Side-chain swaps in a nanobody against pyridoxine/pyridoxamine 5'-phosphate oxidase

The target was pyridoxine/pyridoxamine 5'-phosphate oxidase from Nocardioides sp.: MGHLDLAALREEYARAGLDEADLAPDPIAMFDRWMGEAHDAIRHDANAMVLSTVGPDLAPSSRMLLLKGVAEDGFVFFTNTASLKGHELAANPRCSLLFPWHPLERQVRVDGVAAPLPRADVEAYFASRPRASQLGAWASHQSEVVSGRAELEAAYAAAEVRYPDQVPTPEEWGGYVVRPEVVEFWQGRTGRLHDRLRYRRTPGGWVTERLAP

The starting binder was a 124-residue nanobody: QVQLVESGGGLVQAGGSLRLSCAASGRGSKFSTMGWFRRAPGKEREFVATINRDDGNTFYTDSVKGRFTISRDHAKNTVSLQMNSLRPEDTAVYYCAAVYFDAPAPNEKYYRYWGQGTRVTVSA

Predicted starting complex, target first:
């Protein structure tokens, strides 16, 4: 999409807006539609999202992750469970996801509750990764201080020798599904009064609401 | 809207070959990962193979390695499954599946886009 006029696409979506009649019956179906449009326009980073978590002191922290799946029960990602985000989710599973689709004047926010994926699913995902990615997981301890790039290269080489055939899943590799409770779809408009439509989970399913911009 | 349409199924004798094809069309149809699942009579739907658009990475379930080859034609927006040395246990309805990500776990619950399936019958 590097040669597509992103300004023209932005104007097209902003002109069309987002009306209540455009909403899918549930927020997962609606997300699927918007994800497809974002993927067509942005390509590589459409599944990039910000995960926000809350620590024991109620301080928020955030980082970029890649969405790796959308199941009926929610939004899936994989991460190092020994990282700060892993510790925070263990203590408080409430979190939010933000998809910043700026080139389309769009944003999606998900508020929900994270639950760990079954270990079998985590191992199946790891096994499906290219060998270089698998070895990289053994060479890197996310967020830990290293002495320099040479240390990482040596750890990679050591992992390569240690695991000449199959690379096992590191214990600290894990995955989560975020069960959505609120999902807001934001569409910028030309001019003012942008569209904010949200789904809110209820015992009977989902209700939809328009919010003031 | 996105559609996935499979073709190429049929009846073949053990040891034979078939080539399945899946055409993706509609807005949002340029998926990052496409692949195949199958459901044998009386069994749950199981993963067969995937191919990633960006790096060409392929992944196969153990029972088909060396016999099945997945490939993708970006110009036609299709994915194909060449099935050689077919066995009676390969008899199943084969479903095309797709997502906008790297391959999620090879489990059907992580795929949101599906074709209607094409039947493959391998006779003894």
């Amino acid at each position: 999409m590097g040669h597509l006029d992103l300004a023209a696409l932005r104007e097209e979506y902003a002109r069309a807006g987002l009306d209540e009649a455009d909403l899918a019956p549930d927020p997962i179906a609606m997300f699927d539609r918007w994800m497809g449009e974002a993927h067509d326009a942005i390509r590589h980073d459409a599944n990039a999202m910000v995960l926000s978590t809350v620590g024991p002191d109620l301080a928020p922290s955030s980082r970029m992750l890649l969405l790796k799946g959308v199941a009926e029960d929610g939004f899936v990602f994989f991460t190092n469970t020994a990282s700060l985000k892993g510790h925070e989710l263990a203590a408080n599973p409430r979190c939010s996801l933000l998809f910043p689709w700026h080139p389309l004047e769009r944003q999606v926010r998900v508020d929900g509750v994270a639950a760990p994926l079954p270990r079998a699913d985590v191992e199946a995902y790891f096994a499906s990764r290219p060998r270089a990615s698998q070895l990289g997981a053994w060479a890197s301890h996310q967020s830990e201080v290293v002495s320099g790039r040479a240390e990482l290269e040596a750890a990679y080489a050591a992992a390569e020798v240690r695991y000449p055939d199959q690379v096992p899943t590191p214990e600290e590799w894990g995955g989560y599904v975020v069960r959505p409770e609120v999902v807001e779809f934001w569409q910028g408009r030309t001019g003012r009064l942008h569209d904010r439509l949200r789904y809110r989970r209820t015992p009977g399913g989902w209700v939809t609401e328009r919010l003031a911009p | 809207q996105v559609q996935l349409v499979e073709s190429g199924g049929g009846l073949v004798q053990a040891g034979g070959s078939l080539r399945l094809s899946c055409a993706a069309s509609g807005r949002g149809s340029k998926f990052s990962t496409m692949g195949w699942f199958r459901r044998a009579p009386g069994k749950e739907r199981e993963f067969v193979a995937t191919i990633n658009r960006d790096d060409g990475n392929t992944f196969y379930t153990d029972s088909v390695k060396g016999r099945f080859t997945i490939s993708r034609d970006h110009a036609k927006n299709t994915v194909s499954l060449q099935m050689n040395s077919l066995r009676p246990e390969d008899t199943a309805v084969y479903y095309c599946a797709a997502v906008y990500f790297d391959a999620p776990a090879p489990n059907e619950k992580y795929y949101r886009y599906w074709g209607q399936g094409t039947r493959v019958t391998v006779s003894a």

Every structure and binding effect described here was computed, not measured. Numbering runs sequentially along each chain, with no antibody scheme, and residues belong to the binder unless marked as the target's.

The site had three main parts. A target helix spanning D32 to D40 met the binder's first loop, CDR1, along with Y100, R112 and Y113 of CDR3. Target strands around K68 and V76 met F101, D102 and Y110, also of CDR3. Another target helix, spanning D121 to S128, met F59 of CDR2 and A105, P106 and K109 of CDR3. Each mutant was made from and compared with the baseline, the best design up to that point.

1. When G28->T in CDR1 and D102->F in CDR3 were introduced together, predicted binding declined. G28 had made a backbone hydrogen bond to target D40, and threonine found no lasting contact. D102 had formed a salt bridge with target K68, which the uncharged phenylalanine only grazed. The binder shifted, and K30 and S32 lost their hydrogen bonds to target H39, although R53 gained one. Either swap could have been responsible, and neither was kept.

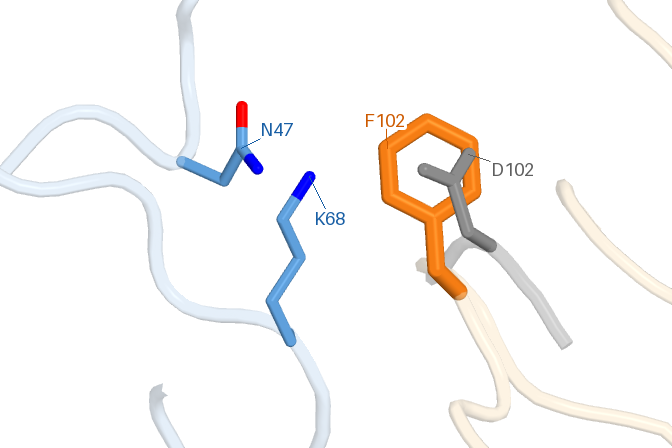
D102->F near target N47 and K68, with the old binder laid onto the new pose, the old side chain gray, the new one orange and target residues blue. These views use one predicted model apiece and draw its polar contacts as dashes; only those that persist from model to model count as bonds in the text.

2. With N57->Y in CDR2 and A103->I in CDR3, the binder was predicted to bind better. Both original residues had only skimmed the target. Y57 hydrogen-bonded to the backbone of target S128 and R129, and both new side chains lay against target R129 and P130. The larger residues probably filled unused space, though their contributions could not be separated. This mutant became the baseline.

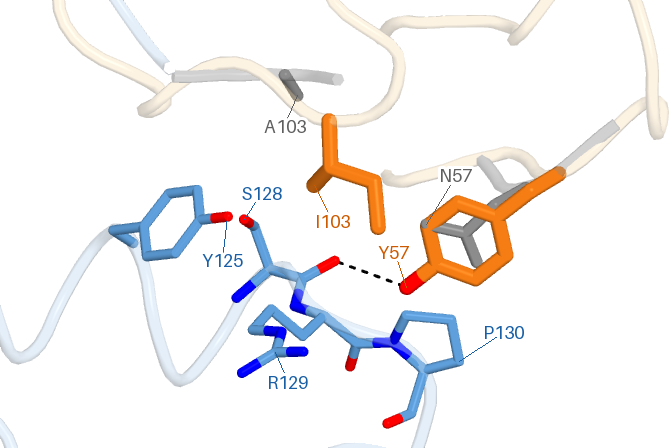
N57->Y and A103->I beside target Y125, S128, R129 and P130.

3. The prediction for F101->L in CDR3 was that binding stayed about the same. Like phenylalanine, leucine rested against target N47, L67, K68 and G69, suggesting that this patch accepted hydrophobic bulk without needing a ring. Elsewhere, D102 lost its salt bridge and K109 traded target D121 for target D73. The baseline kept F101.

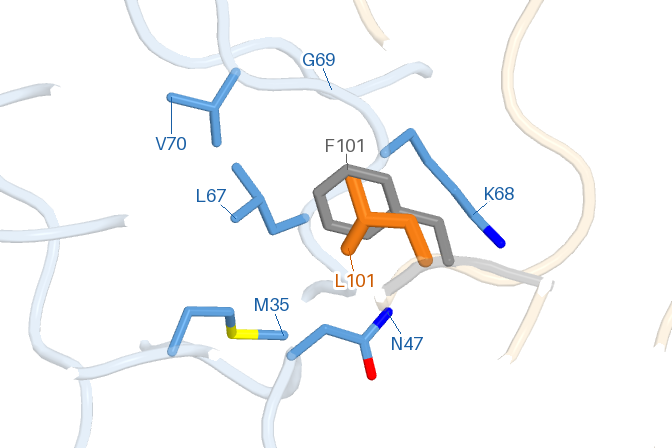
F101->L among target M35, N47 and L67 to V70.

4. When A105->S was made in CDR3, modelled binding held steady. Alanine had sat against target Y125, which the more polar serine hardly reached. I103 gained a backbone hydrogen bond to that tyrosine and Y110 met target L117, perhaps offsetting the loss. The swap was not carried forward.

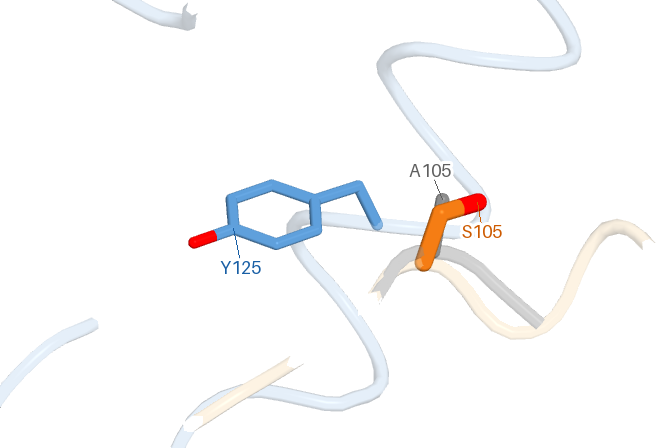
A105->S next to target Y125.

5. With G28->N in CDR1, the binder was expected to hold the target more tightly. Asparagine preserved glycine's backbone hydrogen bond to target D40, added another hydrogen bond to it, and settled against target G36, E37 and D40. A small amide able to donate hydrogen bonds seemed well suited to this acidic stretch of helix. Although D102 lost its salt bridge to target K68, the mutant became the baseline.

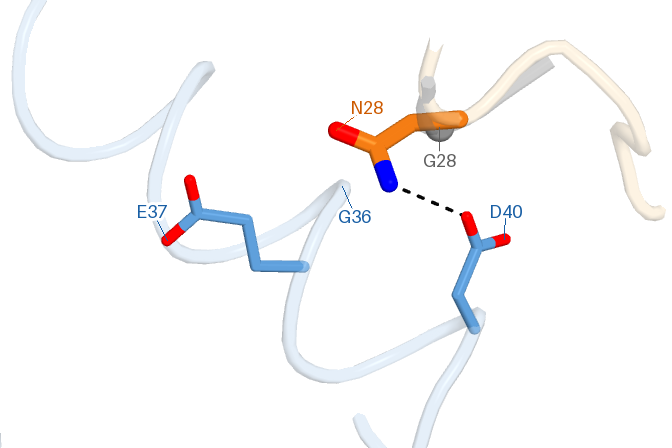
G28->N beside target G36, E37 and D40.

6. Together, Y57->K in CDR2 and D102->S in CDR3 were predicted to weaken binding. Lysine gave up the tyrosine's hydrogen bond to the backbone of target S128 and most of its contact with target P130. D102 had made a backbone hydrogen bond to target K68, whereas serine had no stable partner. Both positions lost contacts, so neither could be singled out, and both swaps were dropped.

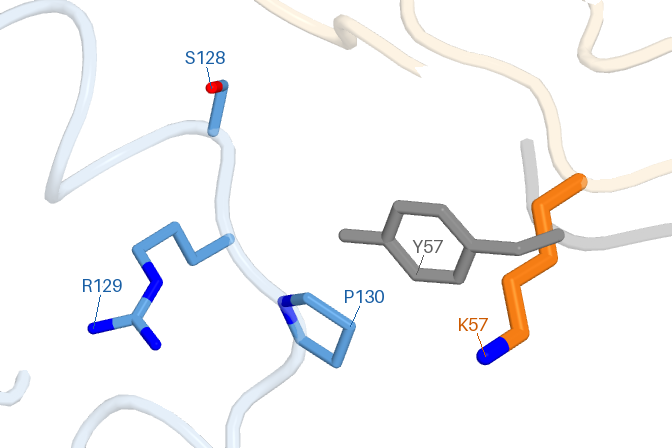
Y57->K near target S128, R129 and P130.

7. When K30->R was introduced into CDR1, computed binding hardly moved. Both residues made a backbone hydrogen bond to target H39. A main-chain contact can plausibly survive the exchange of one long, positive side chain for another. K30 stayed.

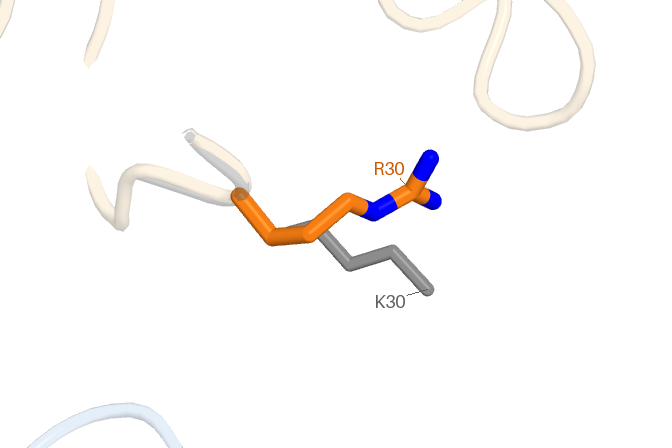
K30->R, with no target residue close enough to be drawn.

8. With R112->E in CDR3, the binder was predicted to bind far worse. Arginine had formed a salt bridge with target D32 and leaned on target V70. Glutamate instead put a negative charge beside that aspartate, probably turning attraction into repulsion. Farther along the same target helix, D40 lost its hydrogen bonds with the binder's N28. The swap was discarded.

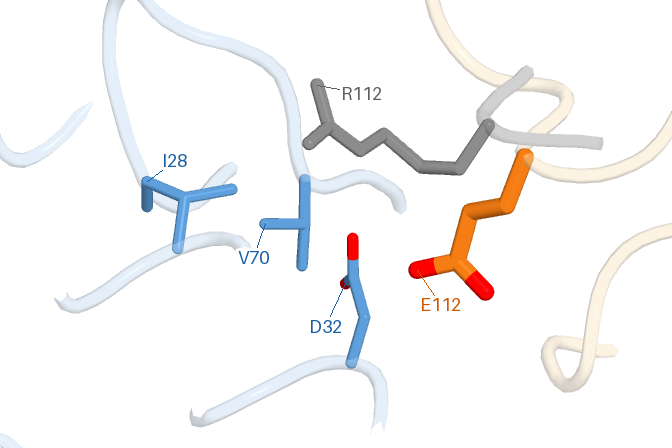
R112->E near target I28, D32 and V70.

9. N52->R in CDR2 was predicted to strengthen binding. Asparagine had made no consistent contact, and arginine merely brushed target P130. Elsewhere, K109 moved its salt bridge from target D121 to target D73 and met target A71, while Y110 lost its hydrogen bond to target D121. These contacts did not clearly explain the gain. The mutant became the baseline.

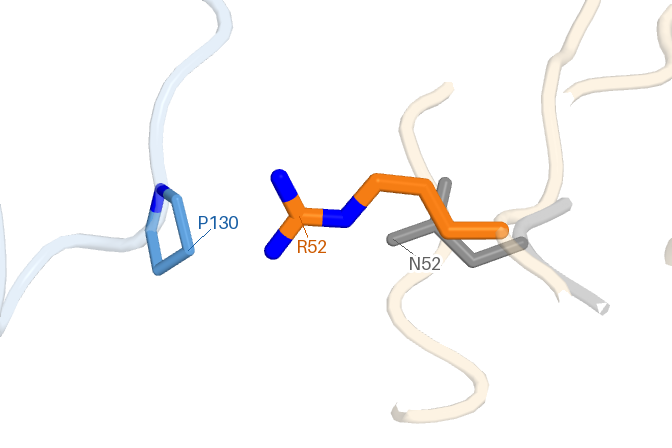
N52->R near target P130.

10. When A105->S was tried on this newer baseline, predicted binding fell. Alanine had lightly touched target S128, and serine made no lasting contact. The larger change was at Y57, which lost its hydrogen bonds to the backbone of target S128 and R129 and its contact with target P130, while R52 gained a bond to the target S128 backbone. That rearrangement may explain why a previously neutral swap now carried a cost. A105 stayed.

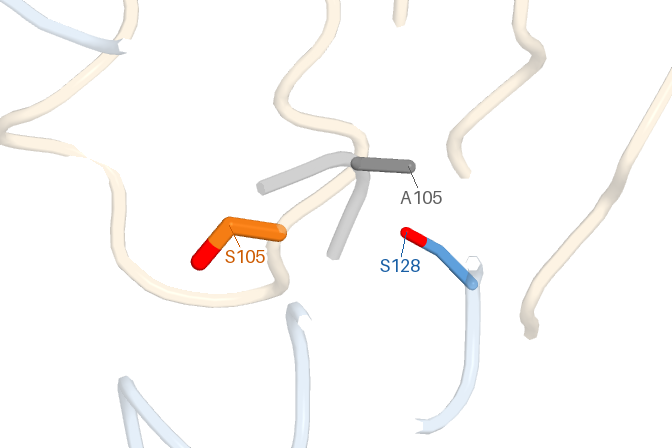
A105->S near target S128.

11. With Y110->M in CDR3, modelled binding was much weaker. The tyrosine had covered target G69, A71 and V76, whereas methionine reached only the valine. Neighbouring K109 also lost its hold on target A71 and D73. A broad, rigid ring probably fitted this strand surface better than a narrow, flexible chain. The baseline kept Y110.

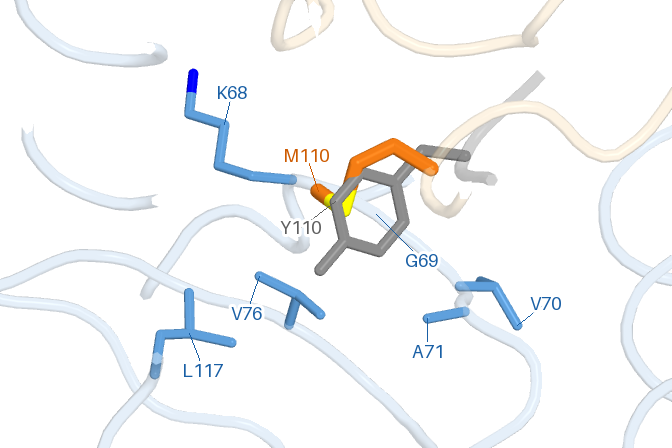
Y110->M among target K68 to A71, V76 and L117.

12. The pairing of S32->L in CDR1 with F101->L in CDR3 was expected to weaken binding. L101 retained the phenylalanine's partners, but L32 replaced a hydrogen bond to target H39 with simple packing. Since F101->L had been neutral on an earlier baseline, suspicion fell on position 32, though this mutant alone could not settle the matter. Neither swap was kept.

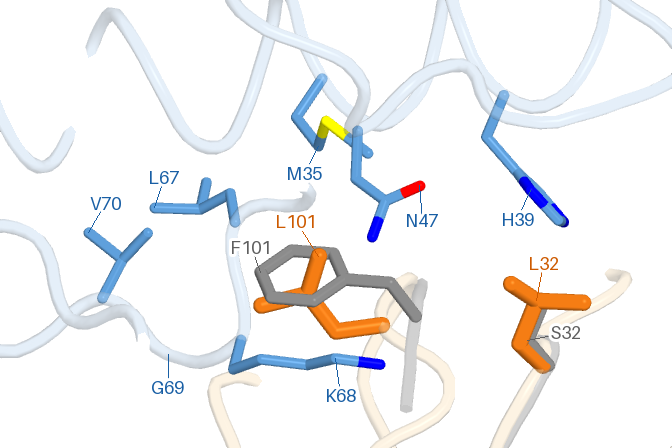
S32->L and F101->L with target M35, H39, N47 and L67 to V70.

13. When S32->L was introduced alone, predicted binding dropped sharply. Serine's hydrogen bond to target H39 disappeared, and leucine, whose side chain cannot form one, scarcely met the histidine. This pointed to a need for a small polar residue here. Leucine had packed more closely in the double mutant, but why that pairing softened the loss was unclear. S32 stayed.

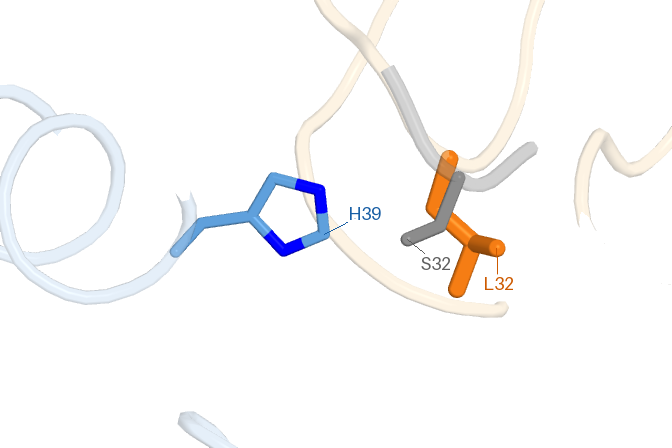
S32->L beside target H39.

14. With S32->R at the same CDR1 position, the binder was computed to bind less well. Arginine lay against target H39 and formed a salt bridge with target D45, but lacked serine's hydrogen bond to the histidine. The new charge pair apparently did not repay that loss, and the baseline was unchanged.

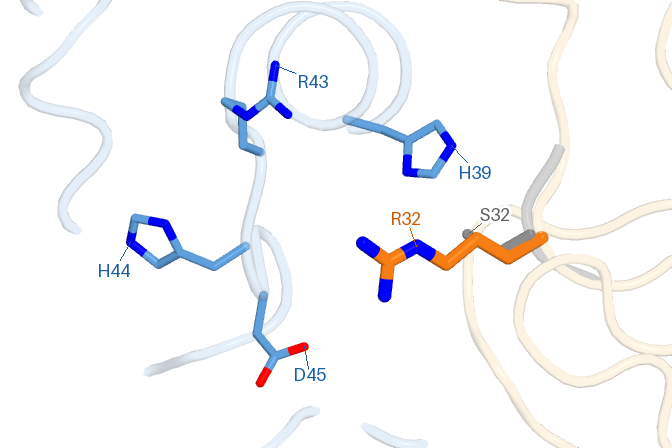
S32->R near target H39, R43, H44 and D45.

15. The reversal N28->G in CDR1 was predicted to weaken binding greatly. Glycine offered a backbone hydrogen bond to target D40 but none of asparagine's packing against target G36, E37 and D40. A new salt bridge between R27 and target E12 did not rescue it. This agreed with mutant 5 in suggesting that the asparagine side chain mattered, and N28 was retained.

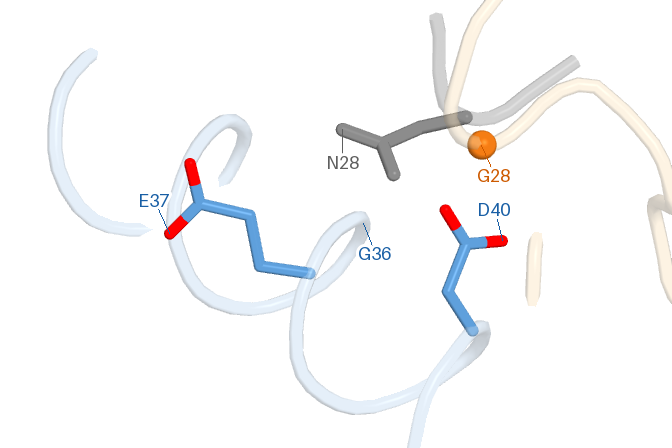
N28->G beside target G36, E37 and D40.

16. When Y100->T was made in CDR3, modelled binding fell steeply. Tyrosine had lain across target M35, G36 and H39 and made a backbone hydrogen bond to the histidine. The much shorter threonine only grazed target D32. N28 and K30 also lost contacts with this helix, so the ring may have helped seat CDR1 as well. The swap was dropped.

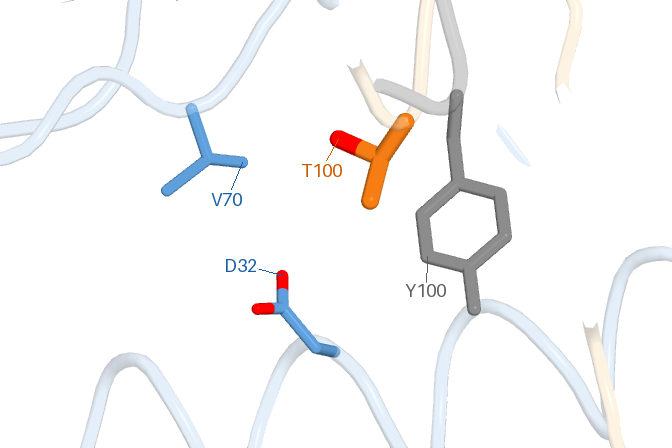
Y100->T near target D32 and V70, with the old binder laid onto the new pose.

17. With K30->R in CDR1 and A105->S in CDR3, the binder was predicted to bind worse. R30 preserved the backbone hydrogen bond to target H39, while S105 lost alanine's faint contact with target S128. Y57 shed the same contacts as in mutant 10, where A105->S had acted alone on this baseline, making serine the likely cause. Neither swap was carried forward.

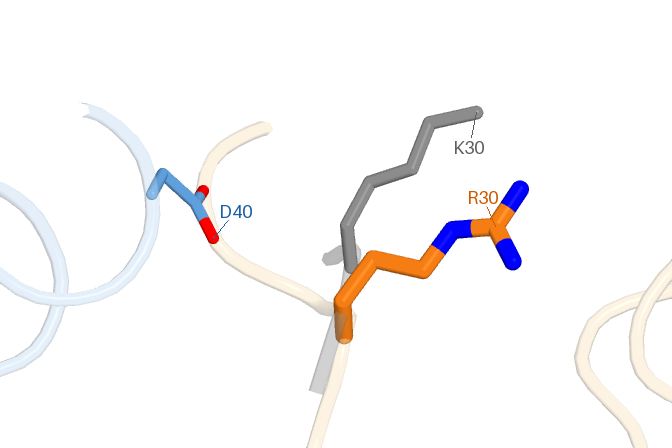
K30->R near target D40.

18. I103->P in CDR3 left expected binding about the same. In this baseline isoleucine rested against target K68, while proline only skimmed target K68 and Y125. The loop seemed to tolerate both the lighter contact and proline's restricted backbone. I103 stayed.

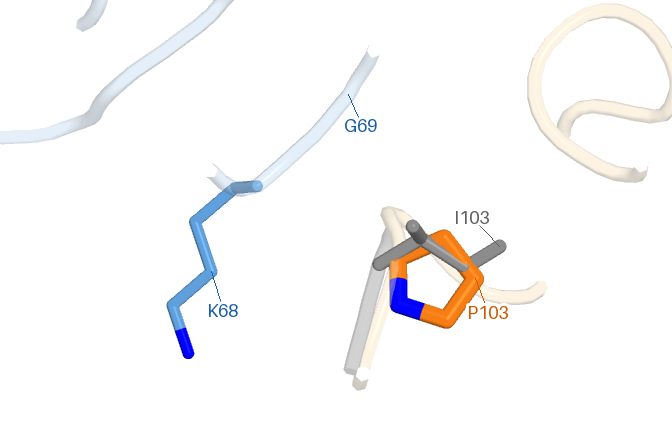
I103->P near target K68 and G69.

The best design overall was mutant 9, which carried G28->N, N52->R, N57->Y and A103->I. It was predicted to bind far better than the starting nanobody, and its interface was modelled with confidence.

Its sequence was: QVQLVESGGGLVQAGGSLRLSCAASGRNSKFSTMGWFRRAPGKEREFVATIRRDDGYTFYTDSVKGRFTISRDHAKNTVSLQMNSLRPEDTAVYYCAAVYFDIPAPNEKYYRYWGQGTRVTVSA

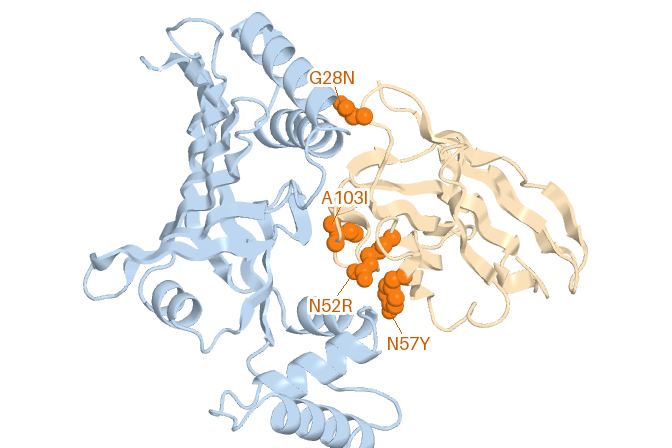
The whole final complex, with the target pale blue, the binder pale orange and the side chains that differ from the start as orange spheres.

Along the target helix spanning D32 to D40, the predictions favored asparagine at binder position 28 for packing and hydrogen bonding, and a small hydrogen-bonding serine at 32 facing target H39. They also favored a large aromatic residue at 100 and a positive one at 112, opposite target D32. On the target's strands, they preferred tyrosine at 110 and accepted either phenylalanine or leucine at 101.

Near target S128 to P130, the favored arrangement had Y57 bonded to the target backbone, although no single swap isolated its contribution. Arginine at 52 helped for reasons that remained unclear. Position 30 tolerated arginine, and 103 tolerated proline.

Above all, the predictions argued against a negative charge at 112, glycine at 28, leucine at 32, and trading the rings at 100 or 110 for smaller side chains. They also disfavored arginine at 32 and, in the final design, serine at 105.